Designing an antibody Fv against the B5 domain of phenylalanine--tRNA ligase

How does an antibody grip a surface where positive and negative charges sit side by side? That is the problem posed by the B5 domain of the phenylalanine--tRNA ligase beta subunit from Oceanobacillus iheyensis. The site joins an arginine-rich loop to a helix lined with carboxylates, so a charged side chain that reaches for a partner may also meet its own kind.

Target sequence: KSTKEVKVPLTQVNQRLGMELTEKDVQSVLNRLKFDFDQDGHTFIVHVPTRRRDITIFEDMLEEIIRIHGYDHLPY

Starting design: VH: EVQLVESGGGLVQPGRSLRLSCTASGFSVKDYIMDWVRQAPGKGLEWVAEIGDENIVNHTEYAESVKGRFTISRDDSKSIVYLQMNSLRTEDTALYYCTRESIVYDGGKKYLYMDVWGKGTTVTVSS VL: DIQMTQSPSSVSASVGDRVTITCRASQSVSNNLNWYQQKPGKAPKLLIYKASTLQSGVPSRFSGSGSGTDFTLTISSLQPEDFASYFCQQVLYTPITFGGGTKVEME

Structure prediction before any mutation:
């Protein structure tokens, strides 16, 4: 099954969201999506399945991170 | 002004090859995902292949029924999208449409849709 | 693969009628559902994208609703030019898949 690479730098995630997500937070999101990844320092090299037509650039991955992390932290 | 025109269809025997062309005008083909969609006589629509825009480098995808036999490609300088169809079968008989996909972002979420279609070119595979 | 099930397969209606067409996806496609109109001998024409957004130039009598797996196309007051076939399409996952179509024909 083919994949496409999307680079996801942790510092950029936190800067864009105004948050302090850890590497484990991002790893948890990627694991829940069932996306494989490599790391180059604090940058995730995410292997997005080509079947996901809606994810091609960093901003698309950022949207997935917001959605999945936000569900885990919804207020009562 | 925005237009897609398909050509290259015809009557061929099973096992033969055809190359379809889709000529675009009024827009820059490199900026769009392009697809082939076919419709067998009296039947519904079947997606055949896609080729990515310049942001999705070297992206092609195929329907399982054509994988290994068909190849989508493009020549951005000529504004042409091709479908090379090898080892044709009778079940490949259809009207073949070239389509353009547009992208819209809503709240950061990407959405895709086929906003431009050609009139199609007919491929008939028969003994 | 995402199977798109459309119903009904055909409907007989008169000018002025309200027509409702449903589309069901075998798994969630969120709002990544589009509707197309196809008249005999013509290419499909985009009516609605993102489940409910009308394409430019499409009359307001057309509306779309739904999210996830269940979607509806409604023609509030059928006009003579609306006799055609209608197809839903999911675009979230490869392969892109279409519903089987609904033919709206004159009673």
């Amino acid at each position: 099954k083919s994949t496409k690479e999307v680079k996801v730098p942790l510092t950029q995630v936190n800067q864009r969201l105004g948050m302090e997500l850890t590497e484990k937070d991002v790893q948890s999101v990627l694991n829940r999506l069932k996306f494989d990844f490599d790391q180059d320092g604090h940058t995730f090299i995410v292997h997005v399945p080509t079947r996901r037509r809606d994810i091609t650039i960093f901003e698309d991955m950022l949207e997935e991170i917001i959605r999945i992390h936000g569900y885990d932290h919804l207020p009562y | 002004e925005v237009q897609l025109v398909e050509s290259g269809g015809g009557l061929v025997q099973p096992g033969r090859s055809l190359r379809l062309s889709c000529t675009a005008s009024g827009f820059s083909v490199k900026d769009y995902i392009m697809d082939w969609v076919r419709q067998a006589p009296g039947k519904g629509l079947e997606w055949v292949a896609e080729i990515g825009d310049e942001n999705i480098v070297n992206h092609t995808e195929y329907a399982e029924s054509v994988k290994g036999r068909f190849t989508i490609s493009r020549d951005d300088s000529k504004s042409i999208v091709y479908l090379q169809m090898n080892s044709l079968r009778t079940e490949d008989t259809a009207l073949y449409y070239c389509t353009r996909e547009s992208i819209v972002y809503d709240g950061g979420k990407k959405y895709l849709y086929m906003d431009v279609w050609g009139k199609g070119t007919t491929v008939t595979v028969s003994s | 693969d995402i199977q798109m099930t459309q119903s009904p397969s055909s409907v007989s209606a008169s000018v002025g009628d309200r027509v409702t067409i449903t589309c069901r996806a075998s798994q969630s496609v969120s709002n990544n559902l589009n509707w197309y109109q196809q008249k005999p001998g013509k290419a499909p024409k985009l009516l609605i994208y993102k489940a409910s957004t009308l394409q430019s130039g499409v009359p307001s009598r057309f509306s779309g609703s739904g999210s996830g797996t269940d979607f509806t196309l409604t023609i509030s007051s059928l006009q003579p030019e609306d006799f055609a076939s209608y197809f839903c399409q999911q675009v979230l996952y490869t392969p892109i898949t279409f519903g089987g179509g609904t033919k709206v024909e004159m009673e």

Every structure and every verdict on binding here comes from computation, not measurement. Binder residues are marked HC for the heavy chain or LC for the light chain, and unmarked residues belong to the target. Numbering is sequential along each chain.

The starting model centres on target Arg53, which forms salt bridges with HC Glu50 and HC Glu101. CDR-L3 lies along the same target loop, held by backbone hydrogen bonds, while HC Lys110 reaches Asp60. Each mutant is made from the running best and compared with it.

Mutant 1. Is LC Ser30→Arg + LC Tyr93→Phe likely to strengthen binding? Prediction: yes, likely. In CDR-L1, the serine has no steady contact, whereas the arginine forms salt bridges with Asp54 and Glu64 and rests against Arg67, despite the like charges of Arg52 and Arg67. In CDR-L3, LC Phe93 lies against Arg51 and Arg52 as the tyrosine does. Elsewhere, HC Tyr105 gains a hydrogen bond to Asp60, and HC Lys109 pairs with Glu63. The new charge pairs plausibly help, though neither edit is tested alone. This mutant becomes the running best.

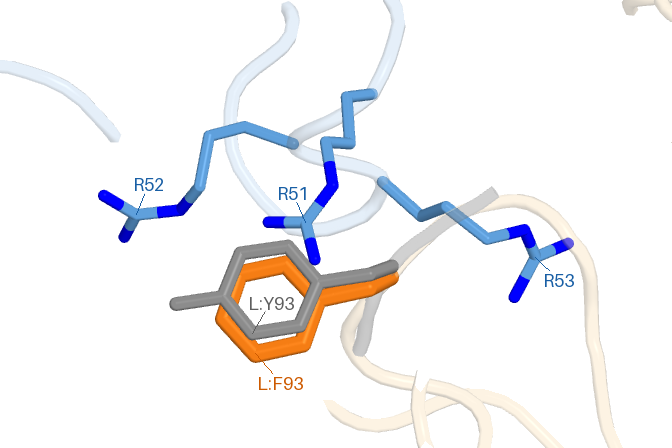
LC Tyr93→Phe beside target Arg51, Arg52 and Arg53, with the old side chain gray, the new one orange and target residues blue. Dashes in these pictures mark polar contacts in a single prediction; the description keeps to bonds found in a majority of the models.

Mutant 2. What happens to binding when the binder carries HC Gly108→Phe? Prediction: binding probably stays level. This CDR-H3 glycine only grazes Glu63, while the ring spreads over Leu17, Glu59, Leu62, Glu63 and Ile66 on the target's helices. However, HC Lys109 loses its salt bridge to Glu63, which may cancel the benefit of covering nonpolar surface. The running best is unchanged.

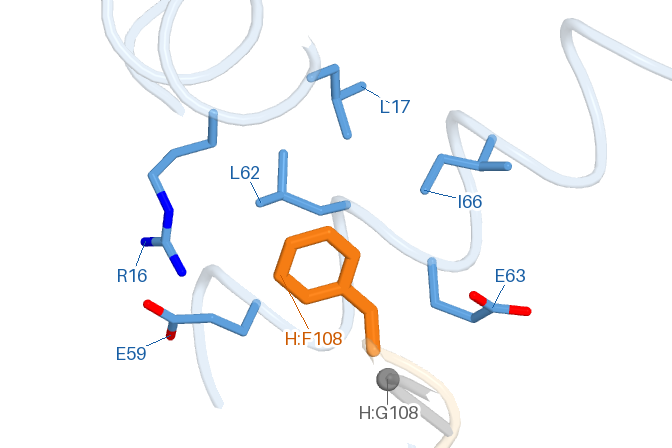
HC Gly108→Phe with target Arg16, Leu17, Glu59, Leu62, Glu63 and Ile66.

Mutant 3. Suppose HC Ile33→Leu + HC Lys110→Gln + LC Thr94→Ser were present. Would this be a poorer binder? Prediction: yes, a far poorer one. HC 33, in CDR-H1, only brushes Arg53 either way, and LC Ser94, in CDR-L3, keeps the backbone bond to Arg51. In CDR-H3, HC Gln110 still reaches Asp54 and Thr56, but offers Asp60 a hydrogen bond in place of a salt bridge. The lost charge is a reasonable suspect, and the mutant is set aside.

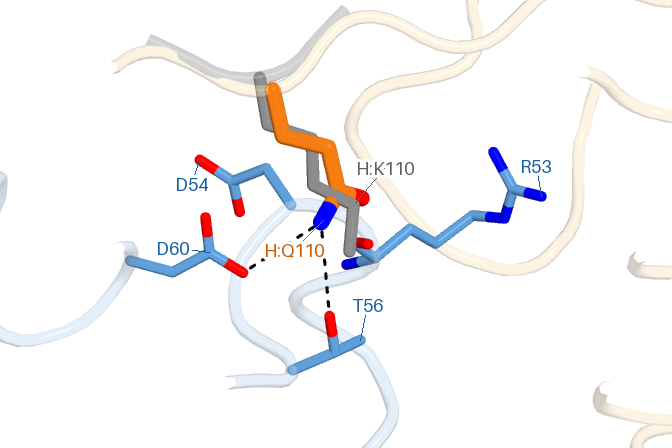
HC Lys110→Gln with target Arg53, Asp54, Thr56 and Asp60.

Mutant 4. Is LC Thr94→Ser alone tolerated without loss of affinity? Prediction: yes, and affinity even improves. The serine keeps the backbone bond to Arg51 and the contact with Arg53, and also settles against Arg51, while HC Leu112 eases away from Arg53. Shedding a methyl group may relieve crowding, though the contacts do not establish this. The previous mutant's loss therefore probably comes from its HC edits. LC Ser94 joins the running best.

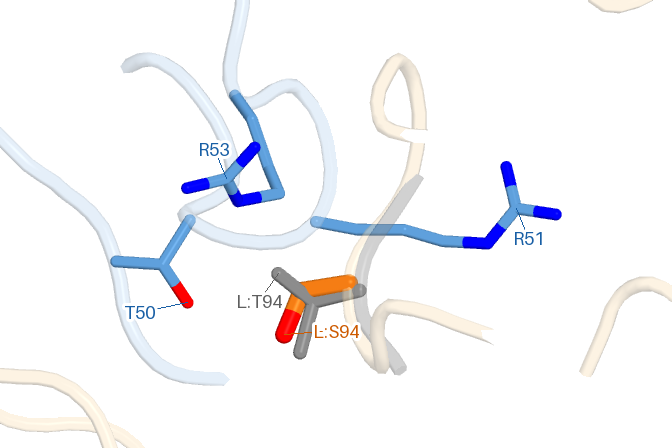
LC Thr94→Ser beside target Thr50, Arg51 and Arg53.

Mutant 5. Is HC Tyr105→Phe + LC Val91→Ala + LC Ser94→Ala likely to strengthen binding? Prediction: no, it probably weakens it greatly. Without its hydroxyl, HC 105 in CDR-H3 cannot hydrogen-bond to Asp60 and hardly meets it. Both CDR-L3 alanines preserve their backbone bonds, LC 91 to Arg53 and LC 94 to Arg51. The broken bond to Asp60 is the visible loss, but the alanines may share the blame. The running best stands.

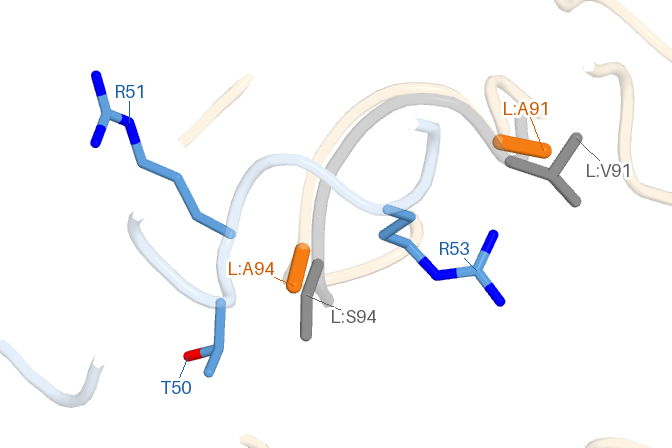
LC Ser94→Ala + LC Val91→Ala with target Thr50, Arg51 and Arg53.

Mutant 6. What happens to binding with HC Ile56→Tyr + HC Lys110→Asn? Prediction: it probably deteriorates sharply. In the running best, HC Ile56 of CDR-H2 leans on Thr56, and HC Lys110 links Asp54, Thr56 and Asp60. The mutant cannot be placed reliably on the target, so its contacts are unknown. A short, neutral asparagine seems ill suited to the lysine's job, and the tyrosine adds bulk. Neither edit is kept.

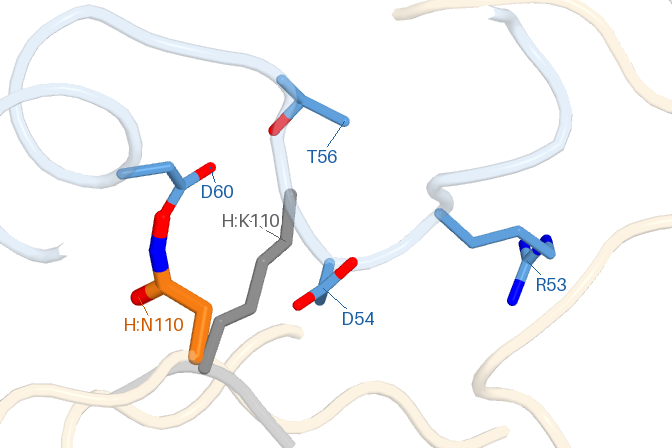
HC Lys110→Asn with target Arg53, Asp54, Thr56 and Asp60.

Mutant 7. Suppose the binder carried LC Arg30→Lys + LC Phe93→Ala + LC Ser94→Asp. Would it bind more poorly? Prediction: yes, much more poorly. No trustworthy bound arrangement emerges, so we can reason only from what is replaced. Lysine keeps the charge that serves Asp54 and Glu64 but has less reach, alanine removes the ring lying against Arg51 and Arg52, and aspartate puts a charge next to the backbone pairing with Arg51. Any of these could contribute, and all are dropped.

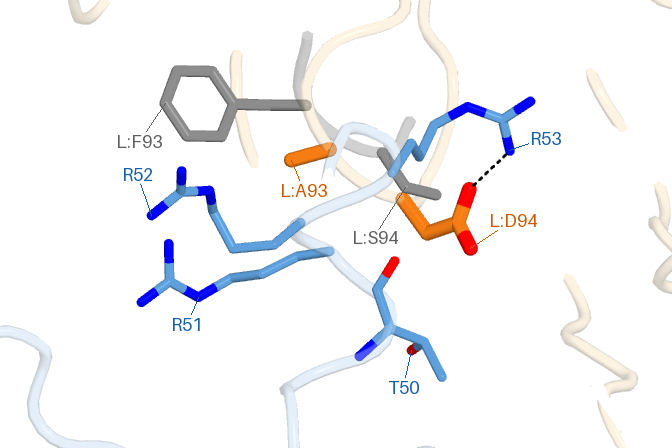
LC Ser94→Asp + LC Phe93→Ala with target Thr50, Arg51, Arg52 and Arg53.

Mutant 8. Is LC Val91→Gln + LC Ser94→Trp tolerated without loss of affinity? Prediction: no, much affinity is lost. The original residues hold CDR-L3 close to Arg51 and Arg53 through backbone hydrogen bonds. Larger side chains, especially tryptophan, may prevent that close approach, but the modelled complex is too uncertain to show it. The running best remains.

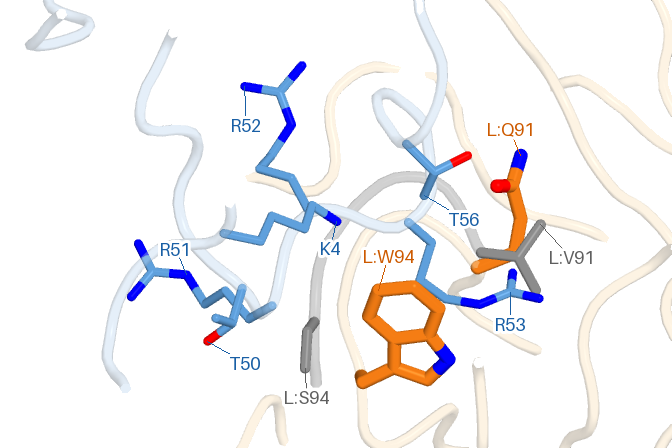
LC Ser94→Trp + LC Val91→Gln with target residues including Thr50, Arg51, Arg52 and Arg53.

Mutant 9. Is HC Gly108→Ala + HC Lys110→Ala + LC Ser94→Asn likely to strengthen binding? Prediction: no, it probably weakens it severely. HC Ala108 only skims the helix, and LC Asn94 adds a hydrogen bond to the backbone of Thr50. HC Ala110, however, gives up both the bond to Thr56 and the salt bridge to Asp60. Once more a large loss accompanies removal of this lysine, which suggests that it matters, although other edits come with it each time. Nothing carries forward.

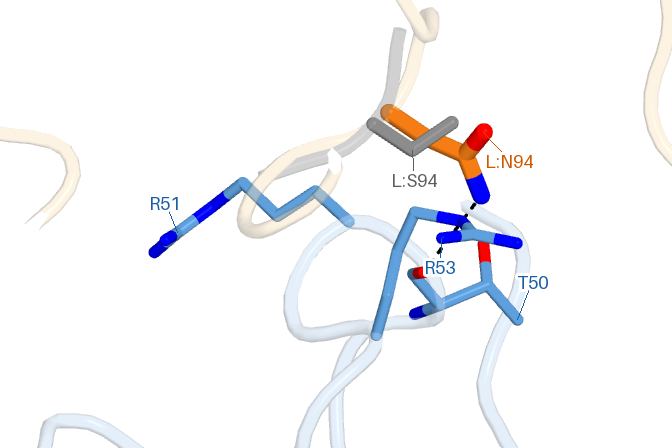
LC Ser94→Asn beside target Thr50, Arg51 and Arg53.

Mutant 10. What happens to binding when the binder carries HC Asp53→Pro? Prediction: it probably stays level. Neither residue at this CDR-H2 position makes lasting contact with the target, which fits a neutral result. Farther off, HC Leu112 settles onto Arg53 and HC Lys109 loses its salt bridge to Glu63. The running best stays as it is.

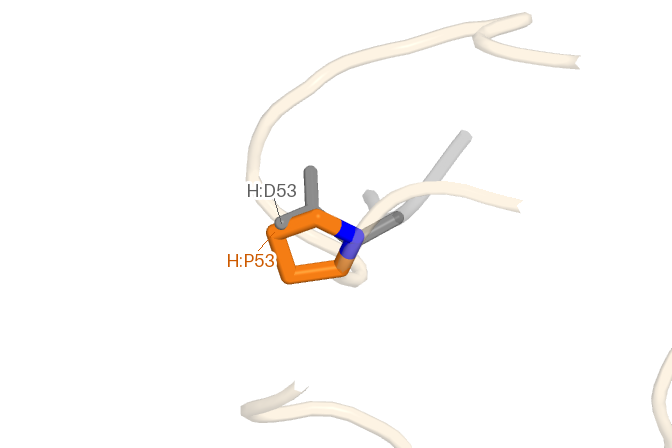
HC Asp53→Pro, with no target residue near enough to be drawn.

Mutant 11. Suppose HC Tyr32→Ser + HC Lys109→Val + LC Phe93→Ser were present. Would this be a poorer binder? Prediction: yes, a poorer one. HC 32, in CDR-H1, has no steady contact in either form. HC Val109, in CDR-H3, still touches Glu63 but cannot pair with its charge, and LC Ser93 loses the ring's packing against Arg51 and Arg52. A flat ring suits the flat guanidinium and long stem of arginine, so either loss could matter. The mutant is discarded.

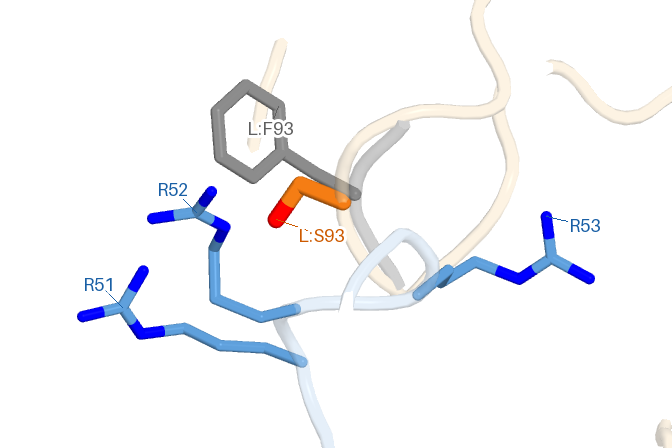
LC Phe93→Ser beside target Arg51, Arg52 and Arg53.

Mutant 12. Is HC Leu112→Gly + LC Phe93→His tolerated without loss of affinity? Prediction: no, affinity falls steeply. The smaller histidine ring keeps Arg52 but lets go of Arg51. Glycine removes only a faint contact with Arg53, yet nearby HC Lys110 trades its Asp60 salt bridge for a hydrogen bond to the Arg53 backbone. Perhaps the leucine helps shape CDR-H3, though the two edits cannot be separated here. Neither is retained.

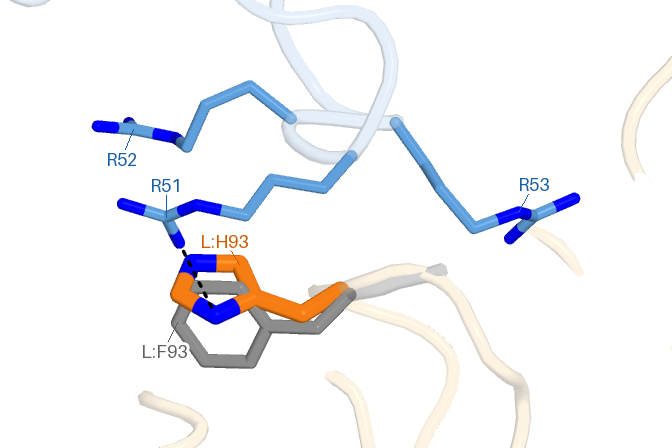
LC Phe93→His beside target Arg51, Arg52 and Arg53.

Mutant 13. Is HC Gly108→Leu + LC Leu92→Ile + LC Ser94→Asp likely to strengthen binding? Prediction: no, it probably weakens it a great deal. HC Leu108 covers Glu59, Leu62 and Glu63, LC Ile92 in CDR-L3 keeps the contacts with Arg53 and Asp54, and LC Asp94 even forms a salt bridge with Arg53. Against this, LC 94 stops packing against Arg51, the framework residue HC Glu61 loses its bond to Thr50, and HC Lys109 loses its bridge to Glu63. Arg53 already has acidic partners, so another may add more repulsion and desolvation cost than attraction. The running best holds.

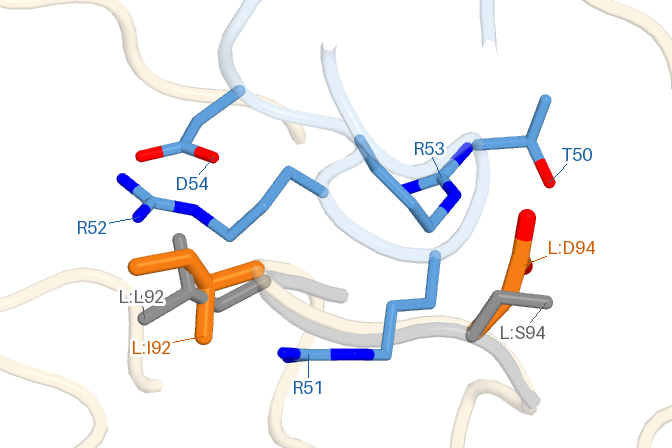
LC Ser94→Asp + LC Leu92→Ile with the target loop from Thr50 to Asp54.

Mutant 14. What happens to binding with HC Glu101→Asp + LC Val91→Gln + LC Ser94→Asp? Prediction: it probably deteriorates badly. All three original residues engage Arg53, with HC Glu101 of CDR-H3 supplying a salt bridge. A shorter acid there might fall short, and the LC edits might disturb the surrounding pocket, but there is no dependable model of this complex in which to check. These edits are left behind.

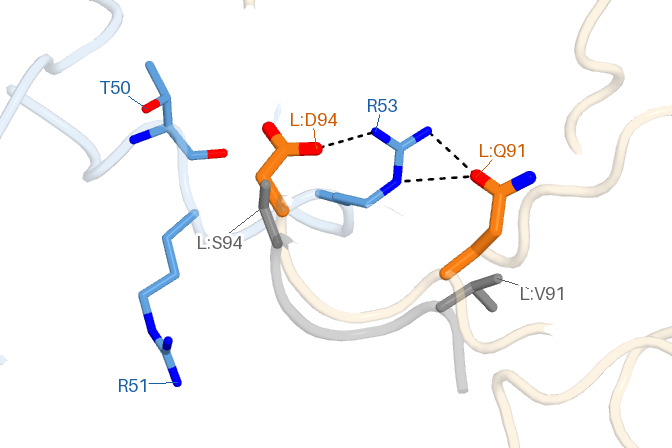
LC Ser94→Asp + LC Val91→Gln with target Thr50, Arg51 and Arg53.

Mutant 15. Suppose the binder carried HC Tyr105→His + HC Leu112→Ser + LC Gln27→Asp. Would it bind more poorly? Prediction: yes, it would. HC His105 no longer holds Asp60, and LC Asp27, in CDR-L1, loses a glancing contact with Arg51. HC Ser112 gains a hydrogen bond to Arg53, apparently too little to compensate. Together with mutant 5, this suggests a role for the tyrosine's hydroxyl without isolating it. The running best is unchanged.

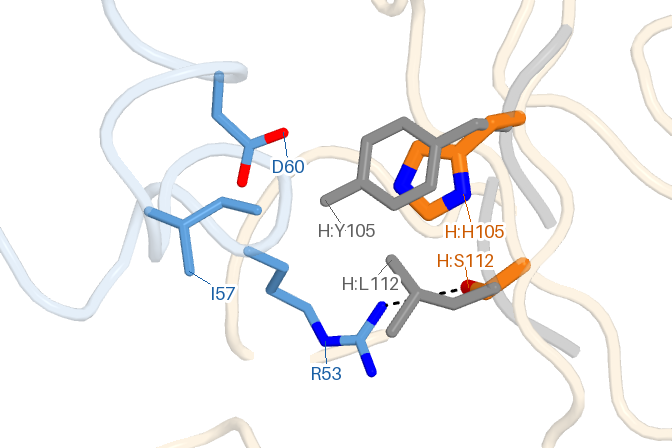
HC Tyr105→His + HC Leu112→Ser with target Arg53, Ile57 and Asp60.

Mutant 16. Is HC Asp53→Pro + HC Gly108→Phe + LC Leu92→Arg tolerated without loss of affinity? Prediction: yes, and affinity even improves. LC Arg92 keeps the backbone bond to Arg53 and adds a salt bridge to Asp54, although Arg52 is close. HC Phe108 covers the helical patch, now including Arg16, while HC Lys109 packs less against Glu63 but this time keeps its salt bridge. HC Pro53 still has no steady contact. Elsewhere, HC Tyr105 meets Ile57, HC Lys110 bonds to the Arg53 backbone, and HC Leu112 rests on Arg53. Each HC edit is about neutral alone, so the gain may come from the arginine or from the combination. All three enter the running best.

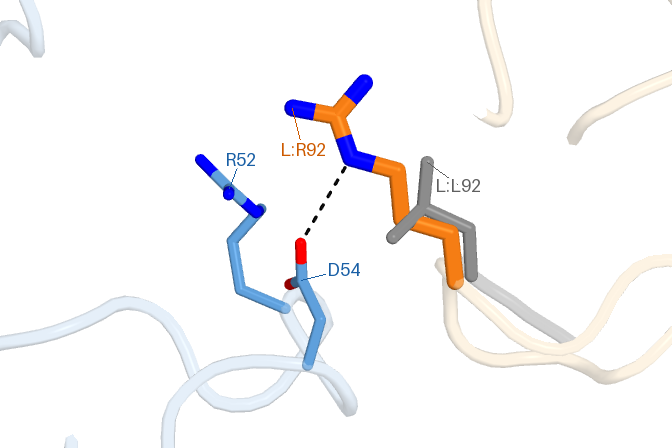
LC Leu92→Arg beside target Arg52 and Asp54.

Mutant 16 is the best design overall and is predicted to bind far better than the start, with a confidently modelled interface. It carries HC Asp53→Pro + HC Gly108→Phe + LC Ser30→Arg + LC Leu92→Arg + LC Tyr93→Phe + LC Thr94→Ser.

Final design: VH: EVQLVESGGGLVQPGRSLRLSCTASGFSVKDYIMDWVRQAPGKGLEWVAEIGPENIVNHTEYAESVKGRFTISRDDSKSIVYLQMNSLRTEDTALYYCTRESIVYDGFKKYLYMDVWGKGTTVTVSS VL: DIQMTQSPSSVSASVGDRVTITCRASQSVRNNLNWYQQKPGKAPKLLIYKASTLQSGVPSRFSGSGSGTDFTLTISSLQPEDFASYFCQQVRFSPITFGGGTKVEME

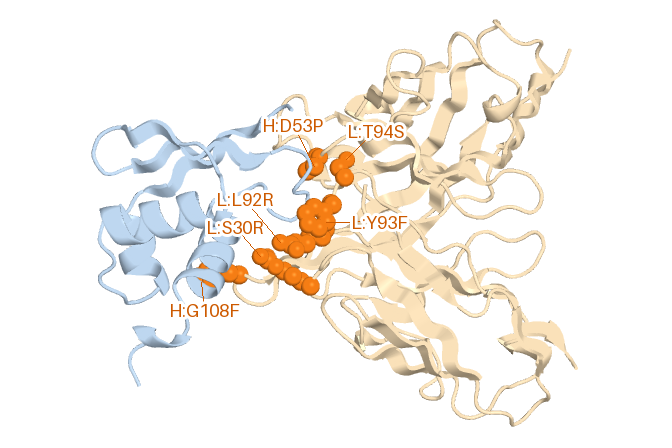
The whole final complex, with the target pale blue, the binder pale orange and side chains that differ from the start as orange spheres.

What, then, does this target want? The predictions favor a binder that surrounds Arg53 with HC Glu50, HC Glu101 and the nonpolar HC Leu112 and LC Ile96, while the backbone of LC 91, 92 and 94 hydrogen-bonds along the arginine loop. They favor phenylalanine at LC 93 and a small, neutral serine at LC 94, the only edit that improves predicted binding on its own. Around this core, they favor long positive side chains facing the target's acids: HC Lys110 for Asp60, HC Lys109 for Glu63, LC Arg30 for Asp54 and Glu64, and LC Arg92 for Asp54. HC Tyr105 supplies a hydroxyl for Asp60, and a ring at HC 108 fits the helical patch, though it brings no predicted gain alone.

The predictions disfavor mutants that remove the charge at HC 110, the hydroxyl at HC 105 or the phenyl ring at LC 93, that shrink HC Leu112, or that put glutamine at LC 91 or bulk or an acid at LC 94. These warnings rest on combined edits, so each position's share is uncertain. On this mixed surface, the favored designs add charge pairs while keeping their existing hold on the arginine loop and Asp60.